# Nanobody variants against an AraC-family transcriptional regulator

The target is an AraC-family transcriptional regulator from Pseudomonadota, possibly a single domain of it.

Target sequence: MKNDSEIGLHCPDRRVVNAVGLMRQRTFEPGSIASIAQAIGTTERELTRLFRKHLRVAPLQYWRGMRLNTAKWMVVNSDRSITQIAYECGFTDSSHLIHWFKREYNVTPSKLRRLQSDFGVH

Starting nanobody, numbered sequentially along the chain: QVQLQESGGGLVQAGGSLRLSCAASGNIFRFDYLGWYRQAPGKEREFVAAIDYYLVTHYADSVKGRFTISRDNAKNTVYLQMNSLKPEDTAVYYCASIDRGYWGQGTQVTVSS

Modelled complex:
Amino acid sequence: MKNDSEIGLHCPDRRVVNAVGLMRQRTFEPGSIASIAQAIGTTERELTRLFRKHLRVAPLQYWRGMRLNTAKWMVVNSDRSITQIAYECGFTDSSHLIHWFKREYNVTPSKLRRLQSDFGVH
Amino acid sequence: QVQLQESGGGLVQAGGSLRLSCAASGNIFRFDYLGWYRQAPGKEREFVAAIDYYLVTHYADSVKGRFTISRDNAKNTVYLQMNSLKPEDTAVYYCASIDRGYWGQGTQVTVSS
């Protein structure tokens, strides 16, 4: 596709591009890296090697980053409860989401919501 | 600081296409959303689309299926592909660092009948 490199992820290895695409389609699913690797026809070990080589991060860490950033969007731009957001973004419960959210953003989801932004898309 | 420079605006016939570009420079964090807002004369600025480093996207309902946002992380450049343009898409389009509140100067898009 002549527009994929201008519109999406720039990476010379198409397996990495395909894996990231699946992670985006499945952002809301509590999935495994093994299932991503199987779906694109490779092994978890090879996928890890490729992600570290091209994206400088393990596949699980990359996918969790997607989920956390999607959760942040929902926290700021929706009325959904933190519990609902946790389930929708593939976390086991709100405590699981809050744990990783604080580590990434240095603020809890509830506090971020209270710090309203005029820039939000309400 | 973040600086944003839009390009690609212009005049186009209804049903046509345009691609907007936004070059971002400065300290752009991995978890920041970059995106597009638009403002028609006499109207409030409205959200169009957003994308983050992980290529997670969000769209306003009015543009879903017609507009595609994409991002080149190596160039710190965000693109908005606008297809099936309508006269109501006429507006100044602003690139934005949504989480940090930085705005570009805007680029005019005019869709004629």

All structures and outcomes described here are computed predictions, and none comes from an experiment.

## 1. Y33P and L55V

In the nanobody's CDR1, Tyr33 hydrogen-bonds to the backbone of target Asn69 and lies against that residue and Trp73. In CDR2, Leu55 contacts target Gly8, Leu9 and Arg24. With both replaced, the variant is far less likely to bind, by the model, than its parent, the best design so far. No reliable pose emerges, perhaps because both new side chains cover less surface.

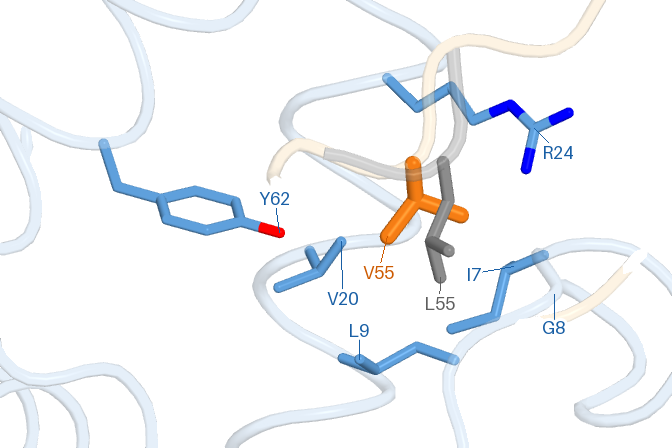
L55V beside target Leu9, Arg24 and Tyr62, with the old side chain gray, the new one orange and the target blue. Here and below, any dashes link polar atoms that lie close in one sampled model; the discussion ignores those that don't recur across predictions.

## 2. I98Y

The nanobody's Ile98, in CDR3, has no consistent target contact. Tyrosine here is predicted to be very harmful. The complex cannot be modelled with confidence, and the earlier contacts do not explain why.

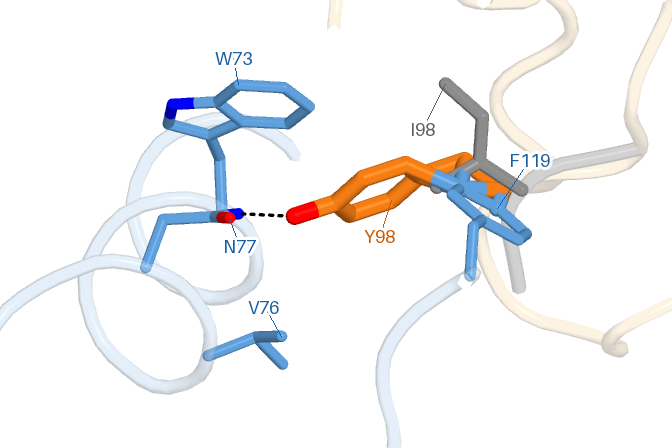
I98Y with target Trp73, Val76, Asn77 and Phe119.

## 3. Y53L

Tyr53 of CDR2 only grazes target Tyr62. The leucine variant scores below the parent. Leucine grazes the same residue, but contacts with target Asn69, Arg24 and His10 disappear elsewhere, suggesting an indirect role for the original ring.

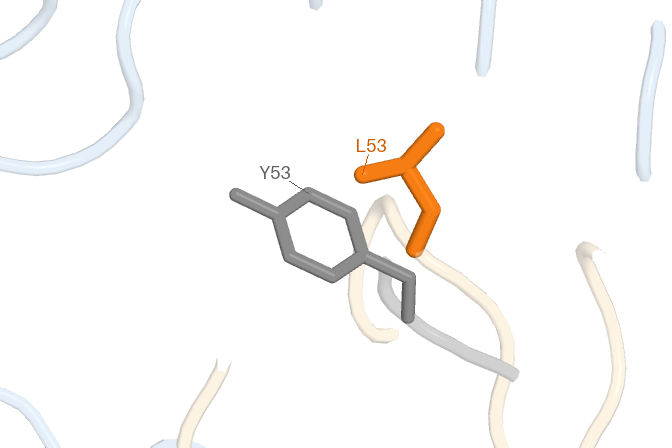
Y53L, with no target residue near enough to draw.

## 4. F31D and Y33G

Phe31 of CDR1 rests on target Tyr105 and hydrogen-bonds through its backbone to Asn69 and Lys72, while the nanobody's Tyr33 covers target Asn69 and Trp73. Predicted binding is much weaker after the two edits. No dependable pose remains, plausibly because the loop loses both contacting rings.

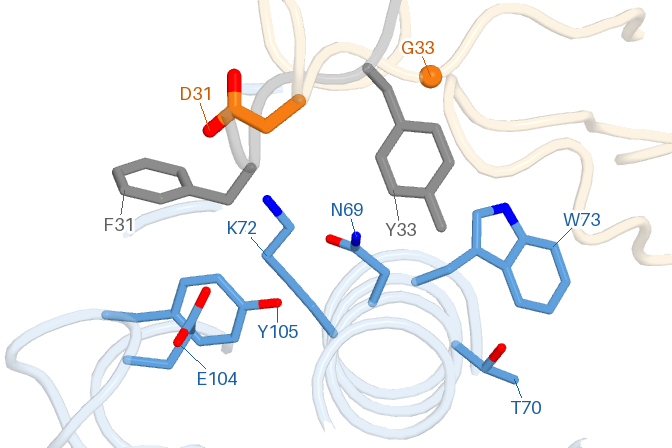
F31D and Y33G with target Asn69, Lys72, Trp73 and Tyr105.

## 5. F29D and F31I

Both edits lie in CDR1, where Phe29 has no steady target contact and Phe31 meets target Asn69, Lys72 and Tyr105. The variant is a much poorer predicted binder. Its placement is uncertain; isoleucine may substitute badly for the flat ring, although neither edit is isolated.

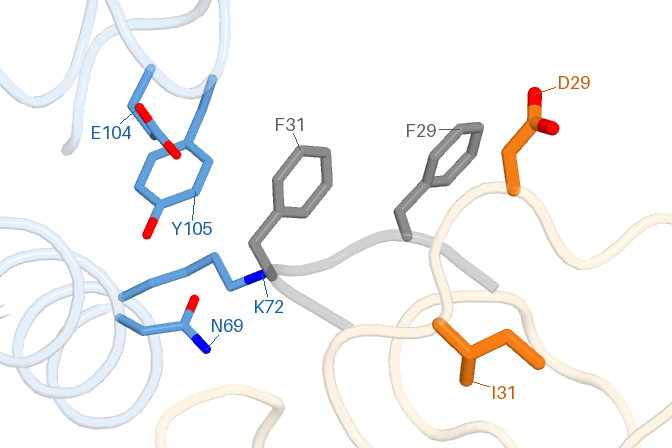
F31I and F29D, overlaid on the parent's pose, with target Asn69, Lys72, Glu104 and Tyr105.

## 6. D52N and Y102G

Asp52 of CDR2 touches and hydrogen-bonds to target Asn69, whereas Tyr102 of CDR3 makes no lasting contact. The pair scores far below the parent and yields no credible pose. Either the lost charge or a more flexible CDR3 could be responsible.

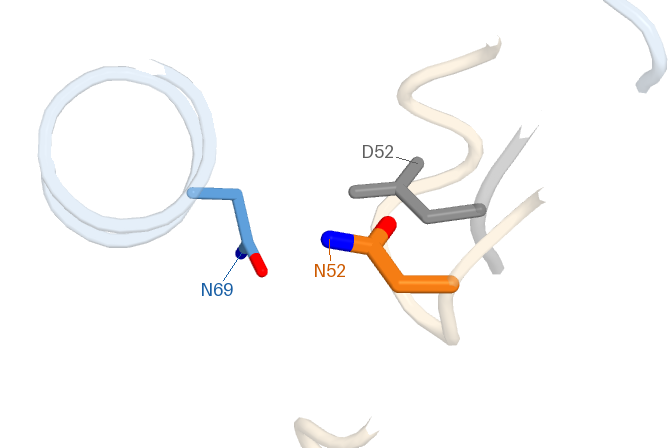
D52N beside target Asn69.

## 7. V56L

Val56 of CDR2 sits against target Met66. Lengthening it to leucine is predicted to be harmful. The methionine contact persists and backbone hydrogen bonds to target Arg24 and Gln116 appear elsewhere, but the nanobody's Leu55 leaves Arg24 and its Asp72 loses a hydrogen bond to target His10. The extra bulk may displace neighbouring residues.

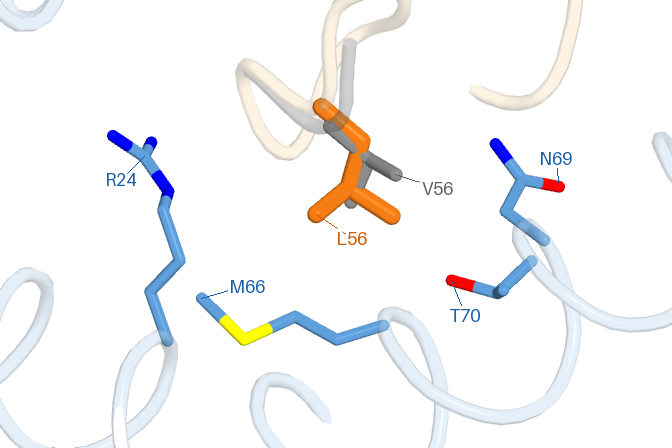
V56L with target Arg24, Met66, Asn69 and Thr70.

## 8. T57P

Thr57 of CDR2 does not consistently touch the target. The proline variant is a better predicted binder and becomes the parent. Proline makes no steady contact either, but the adjacent Val56 now reaches target Arg24. By restricting the backbone, proline may hold CDR2 in a favourable shape.

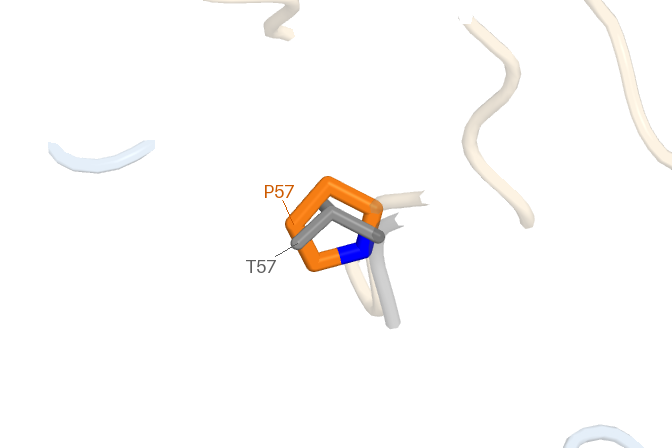
T57P, with no target residue close enough to show.

## 9. R30A and D52L

Arg30 of CDR1 now only brushes the target's Leu55, and Asp52 of CDR2 still hydrogen-bonds to target Asn69. Predicted binding is much weaker with both replaced. No trustworthy pose results. Leucine cannot make aspartate's hydrogen bond, though the arginine's removal may also matter.

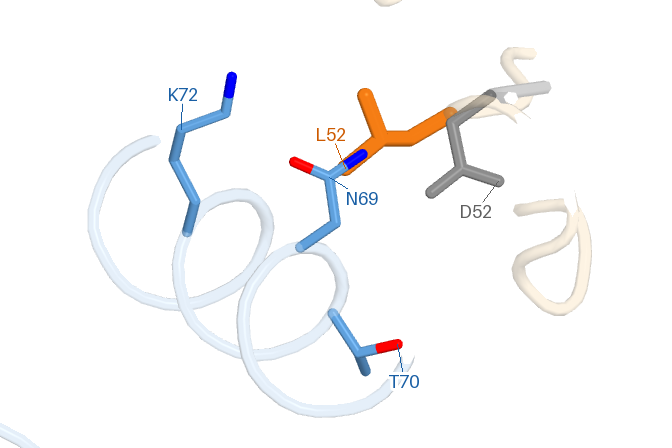
D52L, overlaid on the parent's pose, with target Asn69, Thr70 and Lys72.

## 10. F29D and H58Y

Phe29 of CDR1 lacks a steady contact, while His58 of CDR2 lies against target Trp73 and hydrogen-bonds to it. This variant is more likely to bind, by the model, and both edits join T57P in the new parent.

Asp29 stays clear of the target, while Tyr58 keeps the packing on target Trp73 and hydrogen-bonds to Thr70. The pose shifts: the nanobody's Asp32 forms a salt bridge with target Lys72, its Ile98 reaches target Trp73, and its Arg71 makes a backbone bond with target Gly8. The nanobody's Phe31 loses its earlier contacts. Tyrosine's longer reach may favour this arrangement, but the credit cannot be divided between the edits.

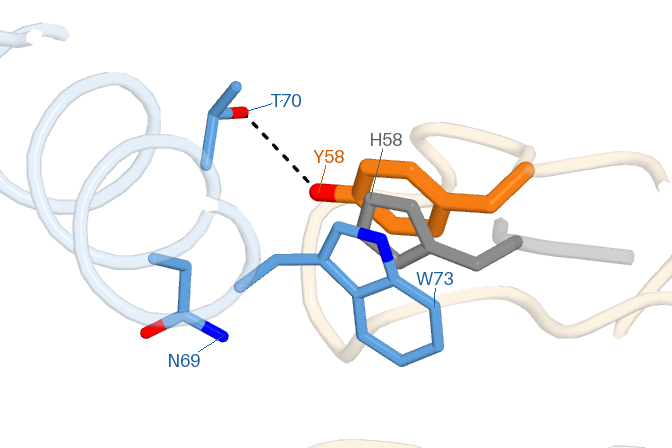
H58Y with target Asn69, Thr70 and Trp73.

## 11. R30Y and L55K

Arg30 of CDR1 lightly touches target Asn69 and Glu104, and Leu55 of CDR2 nestles against target Leu9 and Arg24. Together the edits are predicted to be very harmful. The pose becomes unreliable, possibly because lysine brings positive charge to a nonpolar contact beside an arginine, though R30Y may contribute.

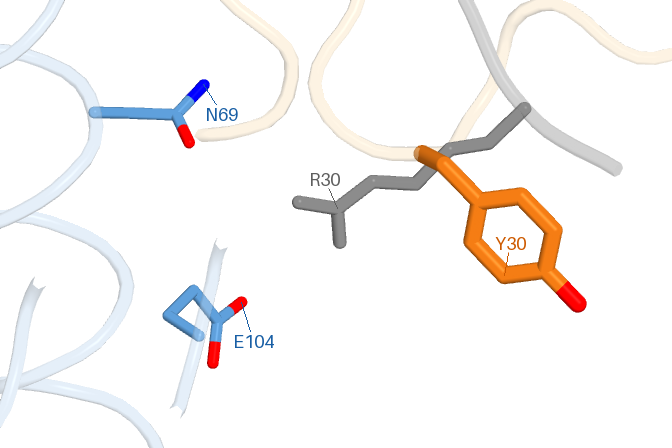
R30Y, overlaid on the parent's pose, with target Asn69 and Glu104.

## 12. Y33Q and Y58T

The nanobody's Tyr33 covers target Asn69, Lys72 and Trp73, hydrogen-bonding to the backbones of Asn69 and Trp73. Its Tyr58 contacts target Trp73 and Thr70. The variant scores far below the parent, and no convincing complex is found. Smaller polar side chains probably cannot replace these rings around the tryptophan.

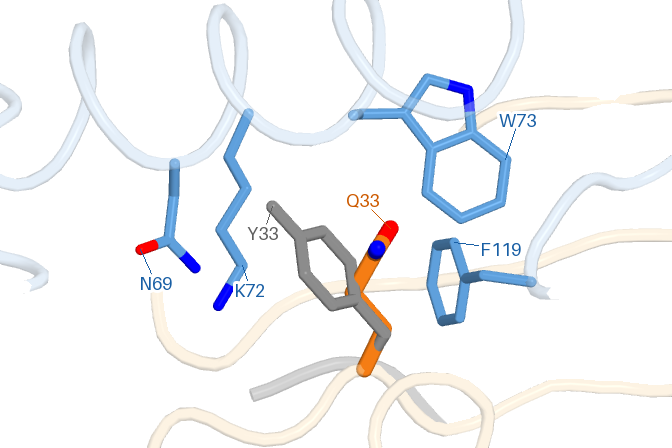
Y33Q, overlaid on the parent's pose, with target Asn69, Lys72, Trp73 and Phe119.

## 13. Y58W

Here only the nanobody's Tyr58 changes, the residue that leans on target Trp73 and hydrogen-bonds to Thr70. Tryptophan makes a much poorer predicted binder. It contacts target Thr70, Trp73 and Met74 but lacks the hydrogen bond. The pose moves, and the nanobody's Tyr33 trades packing on target Asn69 for Phe119. The larger ring seems to fit only by disturbing the interface.

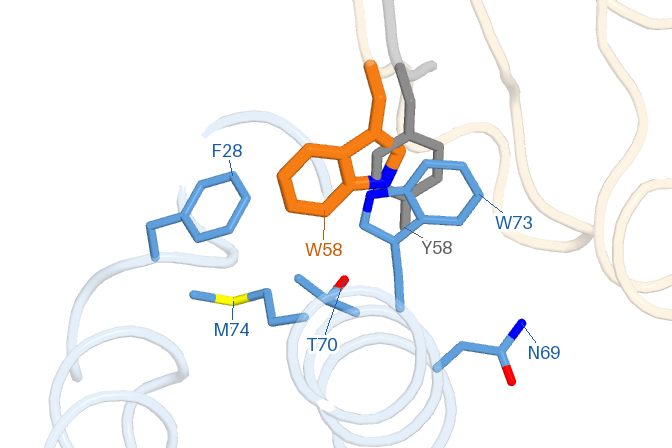
Y58W with target Thr70, Trp73 and Met74.

## 14. Y54T

Tyr54 of CDR2 lies across target Tyr62, Gly65, Met66 and Asn69, and its backbone hydrogen-bonds to Arg24. With threonine, predicted binding is much weaker. No confident placement survives. A glycine leaves room on a helix surface for a flat ring, and threonine is probably too short to fill it.

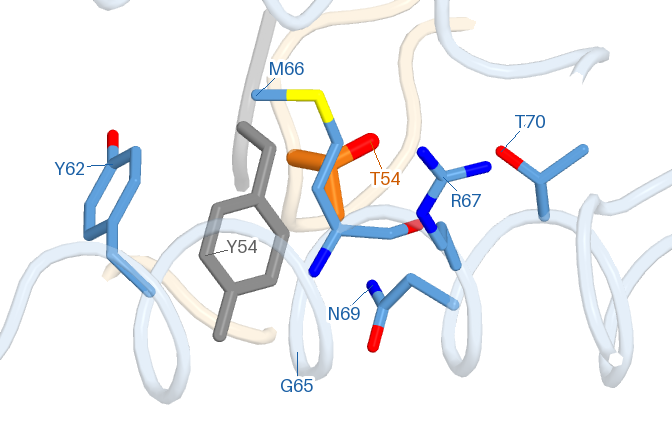
Y54T, overlaid on the parent's pose, with target Tyr62, Gly65, Met66 and Asn69.

## 15. Y54T and L55E

These CDR2 edits replace Tyr54, on the target helix around Gly65, and Leu55, against target Leu9 and Arg24. The variant is far less likely to bind, by the model, and again has no reliable pose. Glutamate could in principle pair with the arginine, but it does not rescue Y54T, and its own effect is unknown.

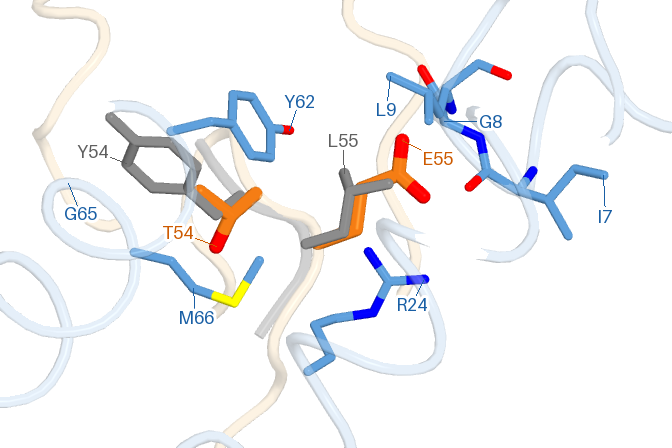
Y54T and L55E, overlaid on the parent's pose, with target Leu9, Arg24, Tyr62 and Met66.

## 16. Y33F and Y58H

The nanobody's Tyr33 hydrogen-bonds to the target backbone at Asn69 and Trp73, and its Tyr58 to target Thr70. The variant scores below the parent. Phe33 still covers target Asn69 and Trp73 without those bonds, while His58 touches and hydrogen-bonds to Trp73. In a shifted pose, the nanobody's Phe31 regains its backbone bonds, but its Asp32 and Ile98 lose their contacts. The rings appear to preserve packing, with one or both hydroxyls adding a further benefit.

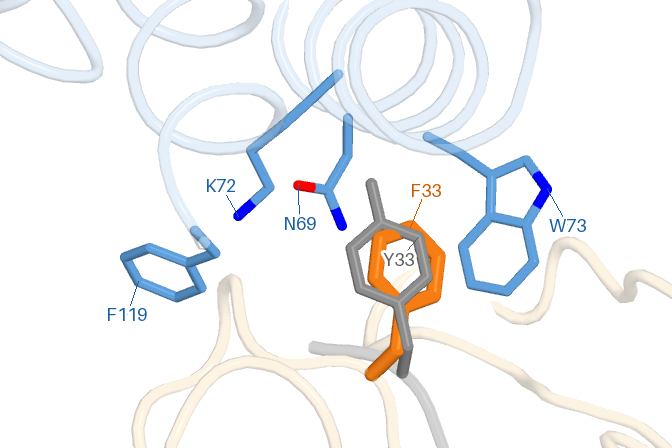
Y33F with target Asn69, Lys72, Trp73 and Phe119.

## 17. R30I and D32S

In CDR1, Arg30 skims target Asn69 and Glu104, and Asp32 forms a salt bridge with Lys72. The pair of edits is predicted to be very harmful. Neither new residue holds a target contact, and backbone bonds to target Arg24 and Gly8 vanish. The nanobody's Asp99 takes over the salt bridge, so the location of the charge may matter, although R30I could share the blame.

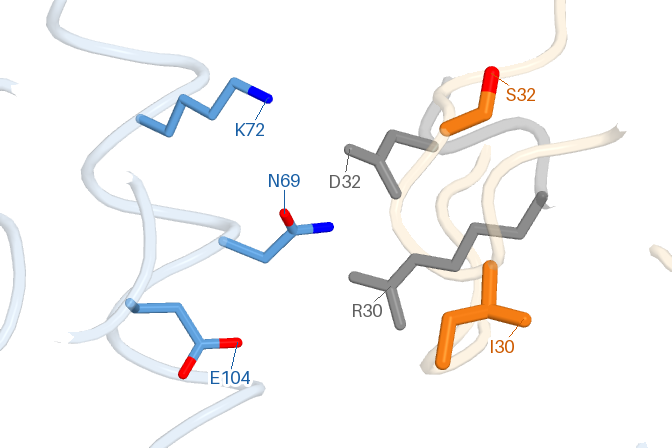
D32S and R30I with target Asn69, Lys72 and Glu104.

## The best design and what the target favours

Variant 10, carrying F29D, T57P and H58Y, is the best design. It is a far better predicted binder than the starting nanobody, although its modelled interface is only moderately confident.

Final sequence: QVQLQESGGGLVQAGGSLRLSCAASGNIDRFDYLGWYRQAPGKEREFVAAIDYYLVPYYADSVKGRFTISRDNAKNTVYLQMNSLKPEDTAVYYCASIDRGYWGQGTQVTVSS

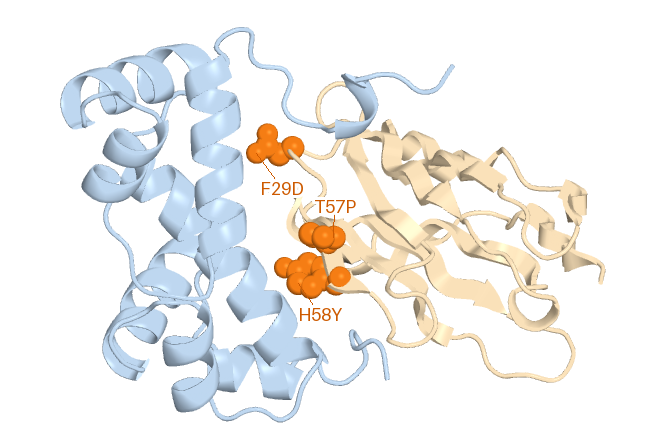
The final complex, with the target pale blue, the nanobody pale orange and the side chains that differ from the start as orange spheres.

The predictions favour aromatic and nonpolar cover for target Trp73, supplied by the nanobody's Tyr33, Phe47, Ala50, Tyr58 and Ile98. Tyrosine suits positions 33 and 58, where it can both pack and hydrogen-bond. The nanobody's Tyr54 provides a broad ring over the target helix at Gly65, while its Leu55 and Val56 offer modestly sized nonpolar side chains to target Leu9, Arg24 and Met66. Behind these contacts, Tyr53 and Pro57 appear to support CDR2.

The favoured pose also pairs the nanobody's acidic Asp32 with target Lys72. Framework contacts with target Gly8, His10 and Val121 extend the interface, but no edit tests them.

Among single edits, the predictions argue against more bulk at nanobody positions 56, 58 and 98, and against losing the rings at 53 and 54. Replacing Arg30, Phe31, Asp32, Tyr33, Asp52 or Leu55 also warrants caution, though that evidence comes only from paired edits.